Biochemist: Which surface does this minibinder cover? Its target is the BURP domain of the unknown seed protein USP from Vicia faba.

Target: LFFEHDLHPGKNFNLGHTNSVGSIIRPFTKSRQGVTDSIWLANKEKQSLEDFCYSPTAIAEHKHCVSSLKSMIDQVISHFGSTKIKAISSNFAPYQDQYVVEDVKKVGDNAVMCHRLNFEKVVFNCHQVRDTTAYVVSLVASDGTKTKALTVCHHDTRGMNPELLYEALEVTPGTVPVCHFIGNKAAAWVPN

Starting binder: QSELSFEFYPSEDGKPSKFPIAYLIYIAIKFANEDGLRLLKKYRKKHPDKIVDKGIKLATRKINGEDVDDEFDDDDDFDDFFF

Folding the sequences together gives this model.
């Protein structure tokens, strides 16, 4: 988690080093420890459809689950009422310690974000939060490797987990725009 | 704008990620979207793939006026293409 006003060229991120799991936190969760966005991992705890798909939505959140790519795309098109949609995926799984922002490009507002659940079948949890901006962030790792990270900044943070937000940034929900990187096995659907 | 999505998709074993390609296949077939078909053909030139070829054939038939929706909806290979 980070402040939107800190998202600019020259910003340095310390994202930690992982060999098989990106550690990127989903802030719209009831868990105090958060949910890792890179959650397609065989050694992680299985997730219940009832807990992720049927639990109450957060403030200003719309969510649903889909079990196929055709169903995902059909629901997204139905939700936006248009086929004028940018499809963006993330392969960002930070395995370096430090990343420096080289460039920040806005790609749109009010994206639907779909994350793969750690479940025995292919299931995605898709959600949209009001007043979001999606960015493509160009990063340079400490070894000089260039990568791009899909990033979402939430201007309506009222539905965020207050313990996660306070631990990371020492603020409460509803006070300041907060961003997070999107991990691997995730997609953004951005309306045109 | 679908081209921006290609820049981000992970490569498994050196292959591009499948999300934006799956979207292009879907709209080219279900909506007879000619821009989607054109982008699929552009992708196919750089990245030969048998599921993409099947998608191009169905989309071409759809654009030419054939009803292919049941054939596409019933083909589990497109959903398996995700991985």
């Amino acid at each position: 988690l980070f402040f939107e006003h800190d998202l600019h060229p020259g910003k340095n991120f310390n994202l930690g080093h992982t060999n098989s799991v990106g550690s990127i936190i989903r802030p719209f969760t009831k868990s105090r420890q958060g949910v890792t966005d890179s959650i397609w991992l065989a050694n992680k705890e299985k997730q219940s459809l009832e807990d992720f798909c049927y639990s109450p939505t957060a403030i200003a959140e719309h969510k649903h689950c889909v079990s196929s790519l055709k169903s995902m795309i059909d629901q997204v098109i139905s939700h936006f009422g248009s086929t004028k949609i940018k499809a963006i995926s993330s392969n960002f799984a930070p395995y370096q310690d430090q990343y420096v922002v080289e460039d920040v490009k806005k790609v749109g507002d009010n994206a639907v974000m779909c994350h793969r659940l750690n479940f025995e079948k292919v299931v995605f949890n898709c959600h949209q939060v009001r007043d979001t901006t999606a960015y493509v962030v160009s990063l340079v790792a400490s070894d000089g490797t260039k990568t791009k990270a899909l990033t979402v900044c939430h201007h309506d943070t009222r539905g965020m987990n207050p313990e996660l937000l306070y631990e990371a940034l020492e603020v409460t929900p509803g006070t300041v725009p907060v961003c997070h990187f999107i991990g691997n096995k995730a997609a953004a659907w951005v309306p045109n | 704008q679908s081209e921006l999505s290609f820049e981000f998709y992970p490569s498994e074993d050196g292959k591009p990620s499948k999300f934006p390609i799956a979207y292009l296949i879907y709209i080219a077939i279900k909506f007879a979207n000619e821009d989607g078909l054109r982008l699929l053909k552009k992708y196919r030139k750089k990245h030969p793939d048998k599921i993409v070829d099947k998608g191009i054939k169905l989309a071409t038939r759809k654009i030419n006026g054939e009803d292919v929706d049941d054939e596409f909806d019933d083909d589990d290979d497109f959903d398996d293409f995700f991985f």

Structural biologist: It covers a largely hydrophobic patch where a target helix, bearing L69, K70, I73 and I77, meets strands bearing I85 to S89, F124 and W189. The structures are modeled, and every verdict on binding is a prediction drawn from them, with nothing measured. Each round is compared with the parent sequence, the best binder so far.

Biochemist: What happens with F8→N and P10→V in the binder?

Structural biologist: Both are loop positions: F8 has no steady contact, and P10 rests against target N91. The pair is predicted to be tolerated, leaving the parent sequence in place. The binder shifts and V10 grazes target T147 and K148, so the proline's contact seems dispensable.

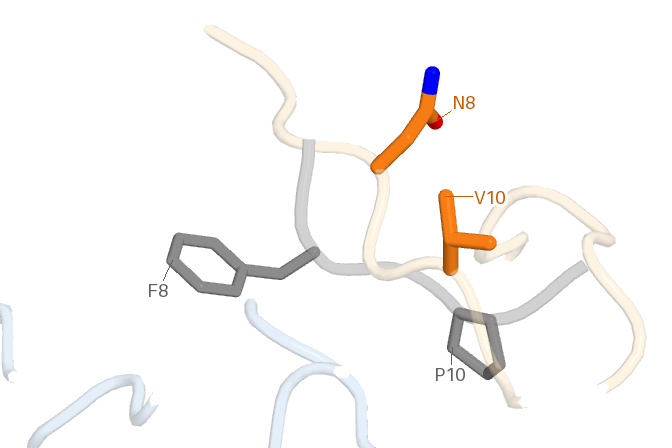
F8→N and P10→V, with old side chains gray and new ones orange; target residues, blue in close-ups, are too distant to appear here. The close-ups each come from a single predicted structure, whose polar contacts are dashed; a bond that most other predictions lack is treated as absent in the text.

Biochemist: And P10→S with F72→W?

Structural biologist: P10 touches target N91, while helical F72 lies against target K70 and hydrogen-bonds to it through its backbone. This probably ranks worse. W72 keeps the packing without the bond, and binder F19 leaves target F124 as the pose moves, which may contribute.

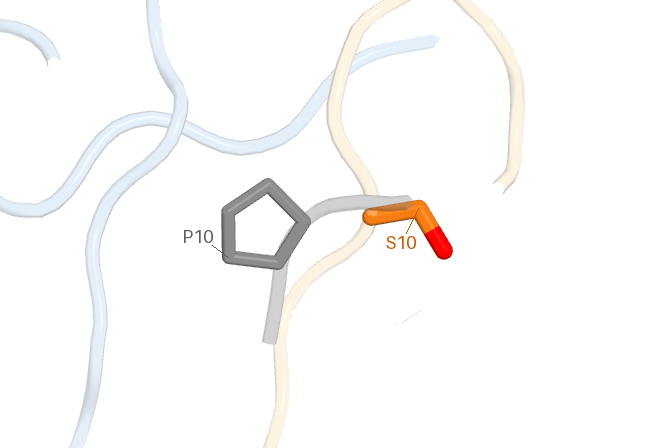
P10→S, with no target residue near enough to draw.

Biochemist: What about A22→V with F72→Q?

Structural biologist: A22, in the binder's first helix, meets target L69, and F72 meets K70. The pair is predicted to be damaging. No reliable pose emerges, so contacts cannot explain why.

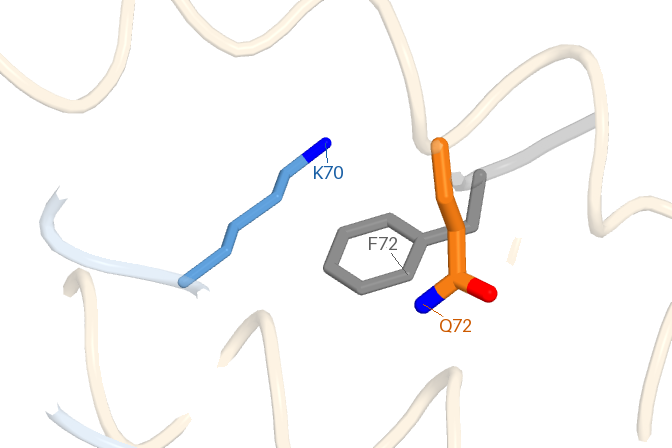
F72→Q beside target K70.

Biochemist: How do Q1→E and Y23→V fare?

Structural biologist: Q1 has no stable partner. Y23, in the first helix, nestles among target I73, I77, I85, A87 and W189 and hydrogen-bonds to the T83 backbone. The variant ranks worse. Its placement is uncertain, but valine plausibly lacks the reach to bridge helix and strands.

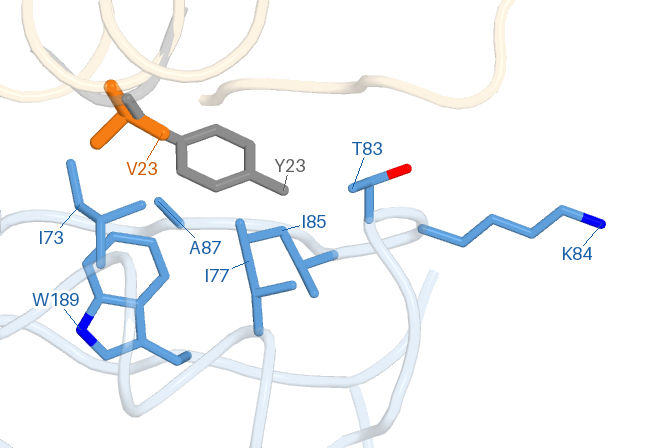
Y23→V with target I73, I77, T83, K84, I85, A87 and W189.

Biochemist: And Y23→I with P48→G?

Structural biologist: Y23 fills that same pocket, and loop residue P48 makes no lasting contact. The result is a predicted loss. In a shifted pose, I23 touches target L69 and W189 without bonding to T83, suggesting that hydrophobicity alone cannot replace tyrosine.

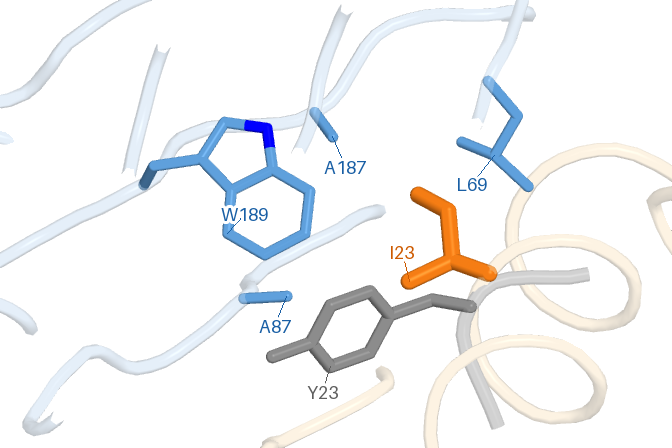
Y23→I with target L69, A87, A187 and W189.

Biochemist: What do S5→W, P20→S and F31→N do?

Structural biologist: S5 brushes target K86 and A87, P20 brushes A87, and F31 leans on I77 and T83. The ranking hardly moves. W5 lies against target I85 and K86, and S20 bonds to the A87 backbone, perhaps offsetting the packing lost at position 31.

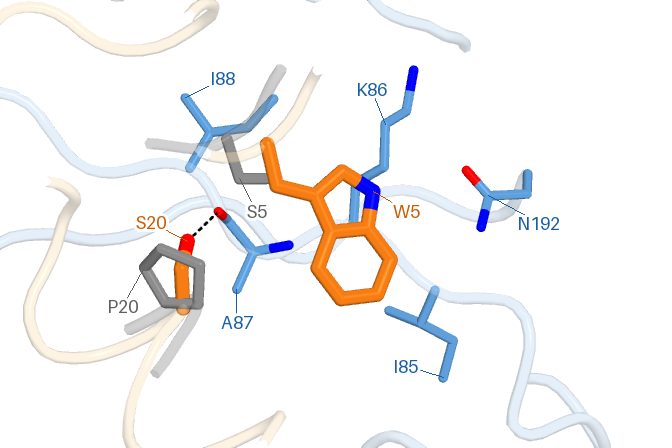
S5→W and P20→S with target I85, K86, A87, I88 and N192.

Biochemist: How about P10→V, F82→V and F83→E?

Structural biologist: P10 contacts target N91; at the binder's C-terminus, F82 contacts L69 and F83 contacts V122. This is a large predicted gain, and it becomes the parent sequence. V82 fits against target L69 and F124, E83 approaches K185, V10 has no steady partner, and binder F78 reaches I73. A smaller residue at 82 may seat the last helix better, though no substitution is isolated.

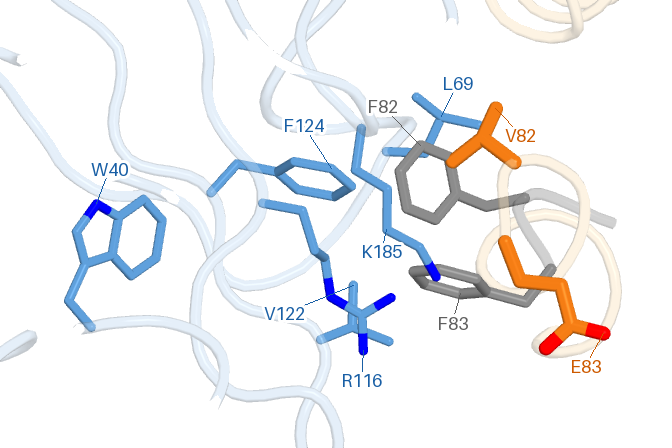
F82→V and F83→E with target W40, L69, R116, V122, F124 and K185.

Biochemist: What follows from E12→D and V82→I?

Structural biologist: Loop residue E12 lacks a regular partner, while V82 touches target L69 and F124. Together the substitutions are predicted to be tolerated. I82 keeps both contacts, as befits a similar branched side chain, and D12 bonds to target Y95 without evident benefit.

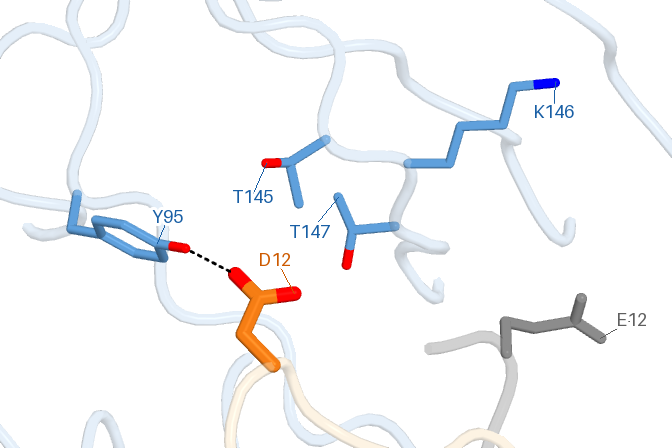
E12→D with target Y95, T145, K146 and T147.

Biochemist: And L4→F, E12→D and D75→W?

Structural biologist: Of these loop residues, only D75 steadily engages the target, through a backbone bond to K70. The variant ranks about level. The pose shifts, with F4 meeting target T83 and D12 meeting K146 and T147. W75 retains the bond, presumably because it needs no particular side chain.

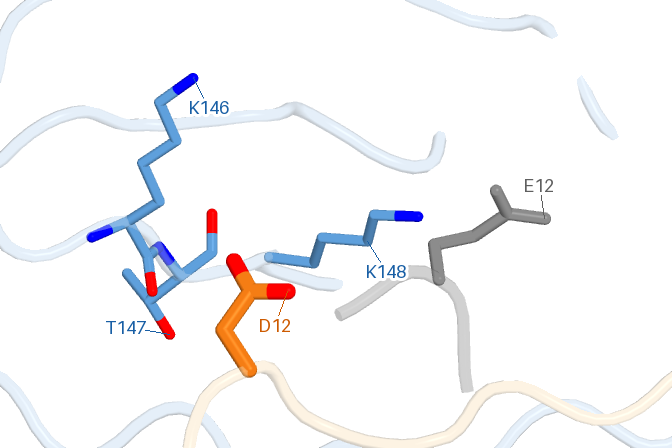
E12→D with target K146, T147 and K148.

Biochemist: What of L4→D, D75→F and E83→F?

Structural biologist: L4 has no settled contact, D75 bonds to target K70, and E83 skims K185. No real change is predicted. F75 keeps the bond, and F83 covers target R116, V122 and F124 in an altered pose, so the glutamate appears replaceable.

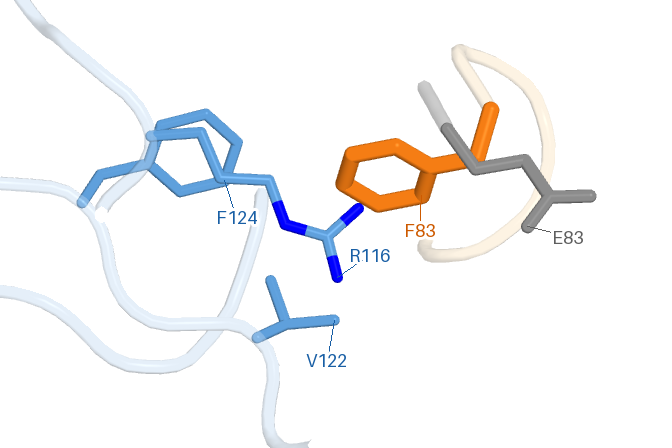
E83→F with target R116, V122 and F124.

Biochemist: How does the round with F78→W and D79→Y go?

Structural biologist: In the last helix, F78 sits against target L69, K70 and I73, while D79 touches S68 and bonds to the L69 backbone. The combination is predicted to be damaging. W78 loses K70, and Y79 bonds to the target's S67 backbone instead. The added bulk may displace the binder, whose A22 also leaves L69.

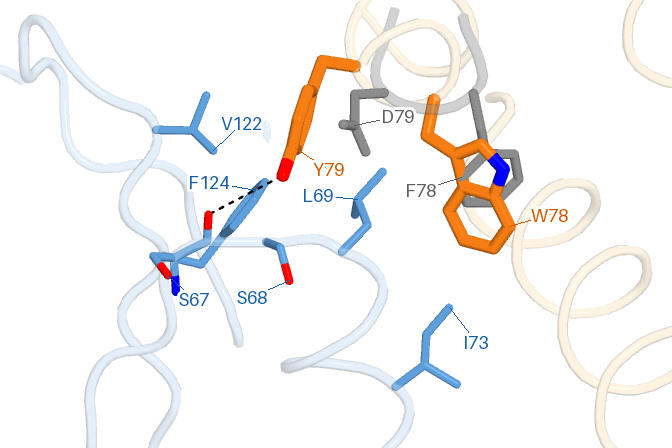
F78→W and D79→Y with target S67, S68, L69, I73, V122 and F124.

Biochemist: And L4→W with D75→Y?

Structural biologist: L4 is still unengaged, and D75 holds target K70 by its backbone. The ranking is essentially unchanged. Y75 preserves that bond, while W4 touches target A87 and bonds to the I85 backbone. Losses elsewhere, including binder Y23's packing against I85, may cancel any benefit.

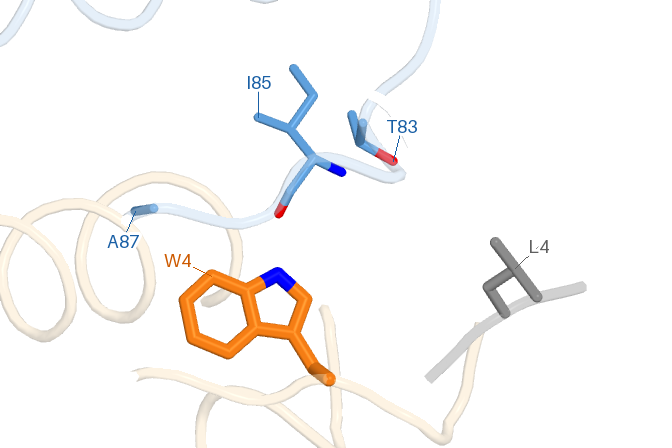
L4→W with target T83, I85 and A87.

Biochemist: What comes of E12→D with P20→H?

Structural biologist: E12 has no steady contact, and P20, in the first helix, now rests on target A87. The pair is predicted to be advantageous and is carried forward. H20 lies against target K86 and A87 and hydrogen-bonds to the A87 backbone, which proline cannot do. D12 only grazes T147 and featured in neutral rounds earlier, making histidine the likelier cause.

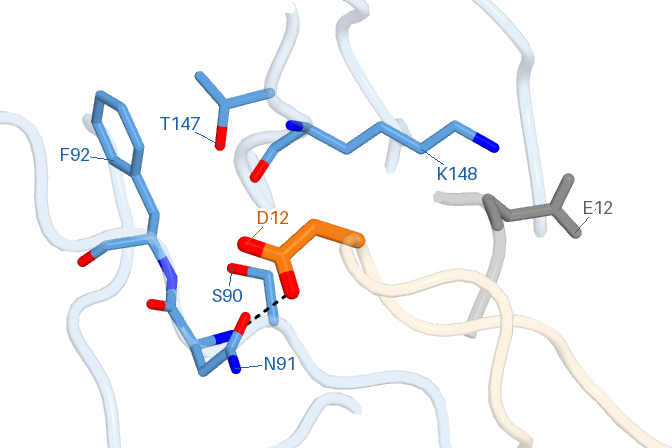
E12→D with target S90, N91, F92, T147 and K148.

Biochemist: And D12→P with F31→Y?

Structural biologist: D12 grazes target T147, and F31 now touches only T83. This ranks better and becomes the parent sequence. P12 meets target N91, Y31 spans I77 and T83, and binder S17 and K18 gain hydrogen bonds along the strand bearing A87 and S89. Proline may steady the loop, but the two substitutions cannot be separated.

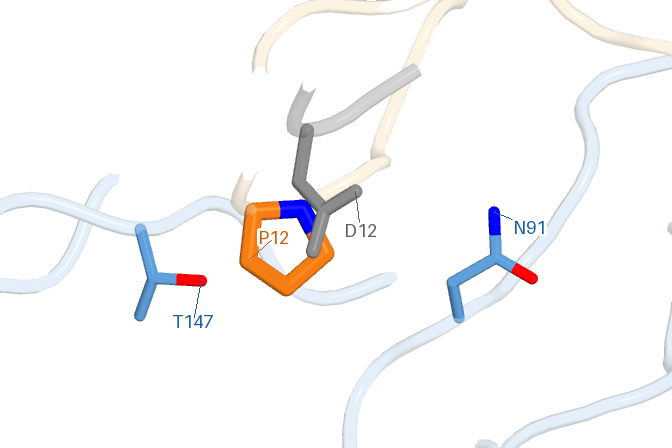
D12→P with target N91 and T147.

Biochemist: What about V10→Y and K18→Y?

Structural biologist: V10 now lies against target I88 and V136, and K18's backbone bonds to S89. A loss is predicted. Y10 pairs backbone to backbone with S89 and Y18 reaches target L69, but binder S17 and F19 lose bonds to the strand, which probably outweighs those additions.

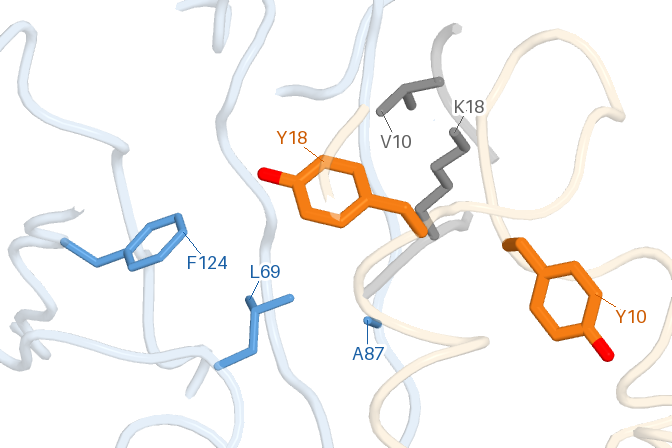
V10→Y and K18→Y with target L69, A87 and F124.

Biochemist: How do V10→P and H20→F compare?

Structural biologist: V10 contacts target I88 and V136, and H20 holds K86 and A87. The variant ranks far worse. The binder moves, P10 merely brushes target N91, F20 finds no stable partner, and S17 loses its strand bonds. Phenylalanine cannot supply histidine's hydrogen bond, although either substitution could be responsible.

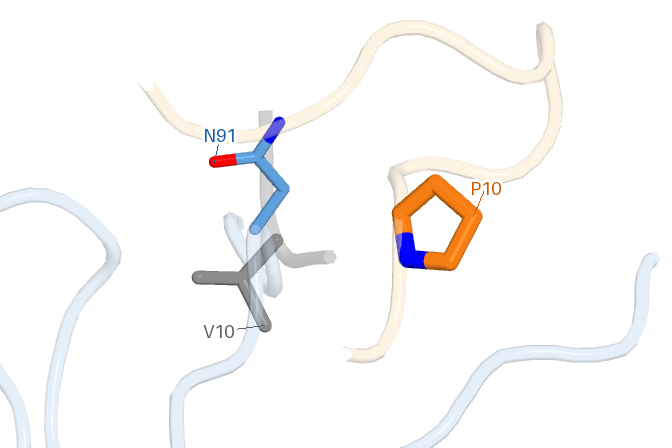
V10→P beside target N91.

Biochemist: And V10→Q with Y23→I?

Structural biologist: V10 covers target I88 and V136, while Y23 touches I85 and W189 and bonds to the T83 and I85 backbones. The predicted loss is large. Q10 only skims target N91, and I23 settles against L69, M72, I73 and W189 without those bonds. Disturbing both anchors likely explains the shifted pose, in which binder S17 again loses its bonds.

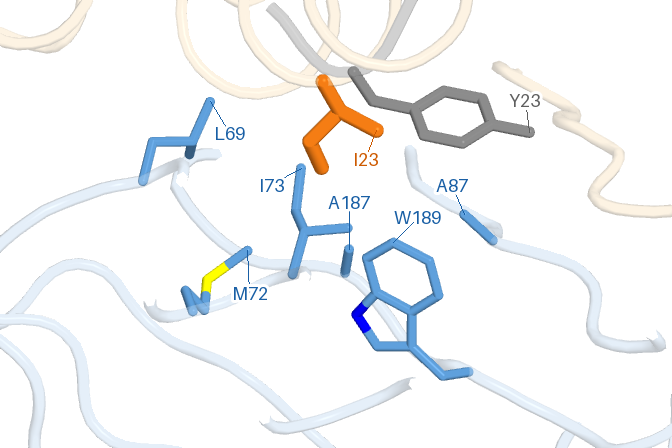
Y23→I with target L69, M72, I73, A87, A187 and W189.

Biochemist: What happens with P12→Q and H20→L?

Structural biologist: P12 touches target N91, and H20 engages K86 and A87. This pair ranks worse. Q12 bonds to target T147, while L20 touches A87 without bonding to it. Binder S17 and K18 also lose strand bonds, suggesting that this polar network matters.

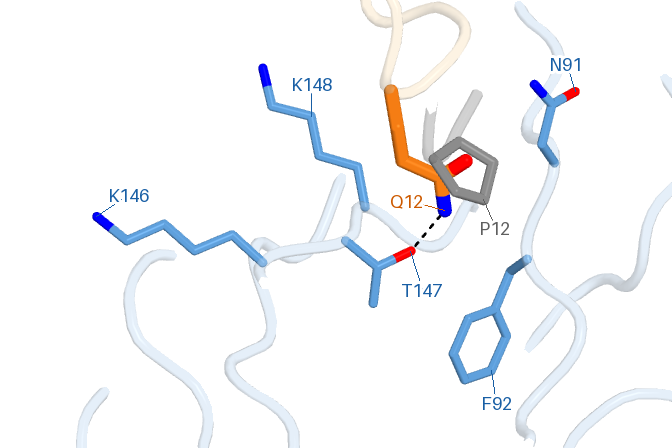
P12→Q with target N91, F92, K146, T147 and K148.

Biochemist: Which design ranks best overall?

Structural biologist: The one carrying P10→V, E12→P, P20→H, F31→Y, F82→V and F83→E. It ranks far better than the start, with a confidently predicted interface in which E83 forms salt bridges to target R116 and K185.

Its sequence is: QSELSFEFYVSPDGKPSKFHIAYLIYIAIKYANEDGLRLLKKYRKKHPDKIVDKGIKLATRKINGEDVDDEFDDDDDFDDFVE

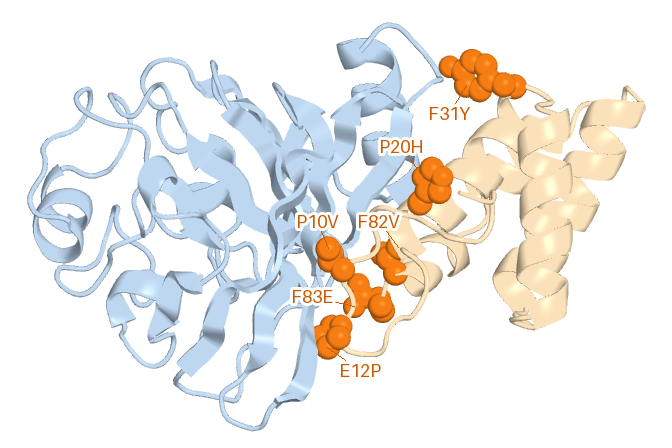
The whole complex, with the target pale blue, the binder pale orange and side chains that differ from the start as orange spheres.

Biochemist: So what does this target want from a binder?

Structural biologist: The predictions favor an aromatic first helix: F19 against target L69, F124 and W189, Y23 combining packing with hydrogen bonds to the target backbone, and Y26 and Y31 around I77. Along the target's A87 to N91 stretch, they favor valine at binder position 10, proline at 12 and hydrogen-bonding histidine at 20, with the S17 bonds intact. In the last helix, they favor F78, D79 and valine or isoleucine at 82. Positions 4, 75 and 83 accept varied side chains.

The changes to avoid, each seen only in combination, are aliphatic residues at 23, phenylalanine or leucine replacing H20, larger residues at 78 and 79, and probably replacement of F72.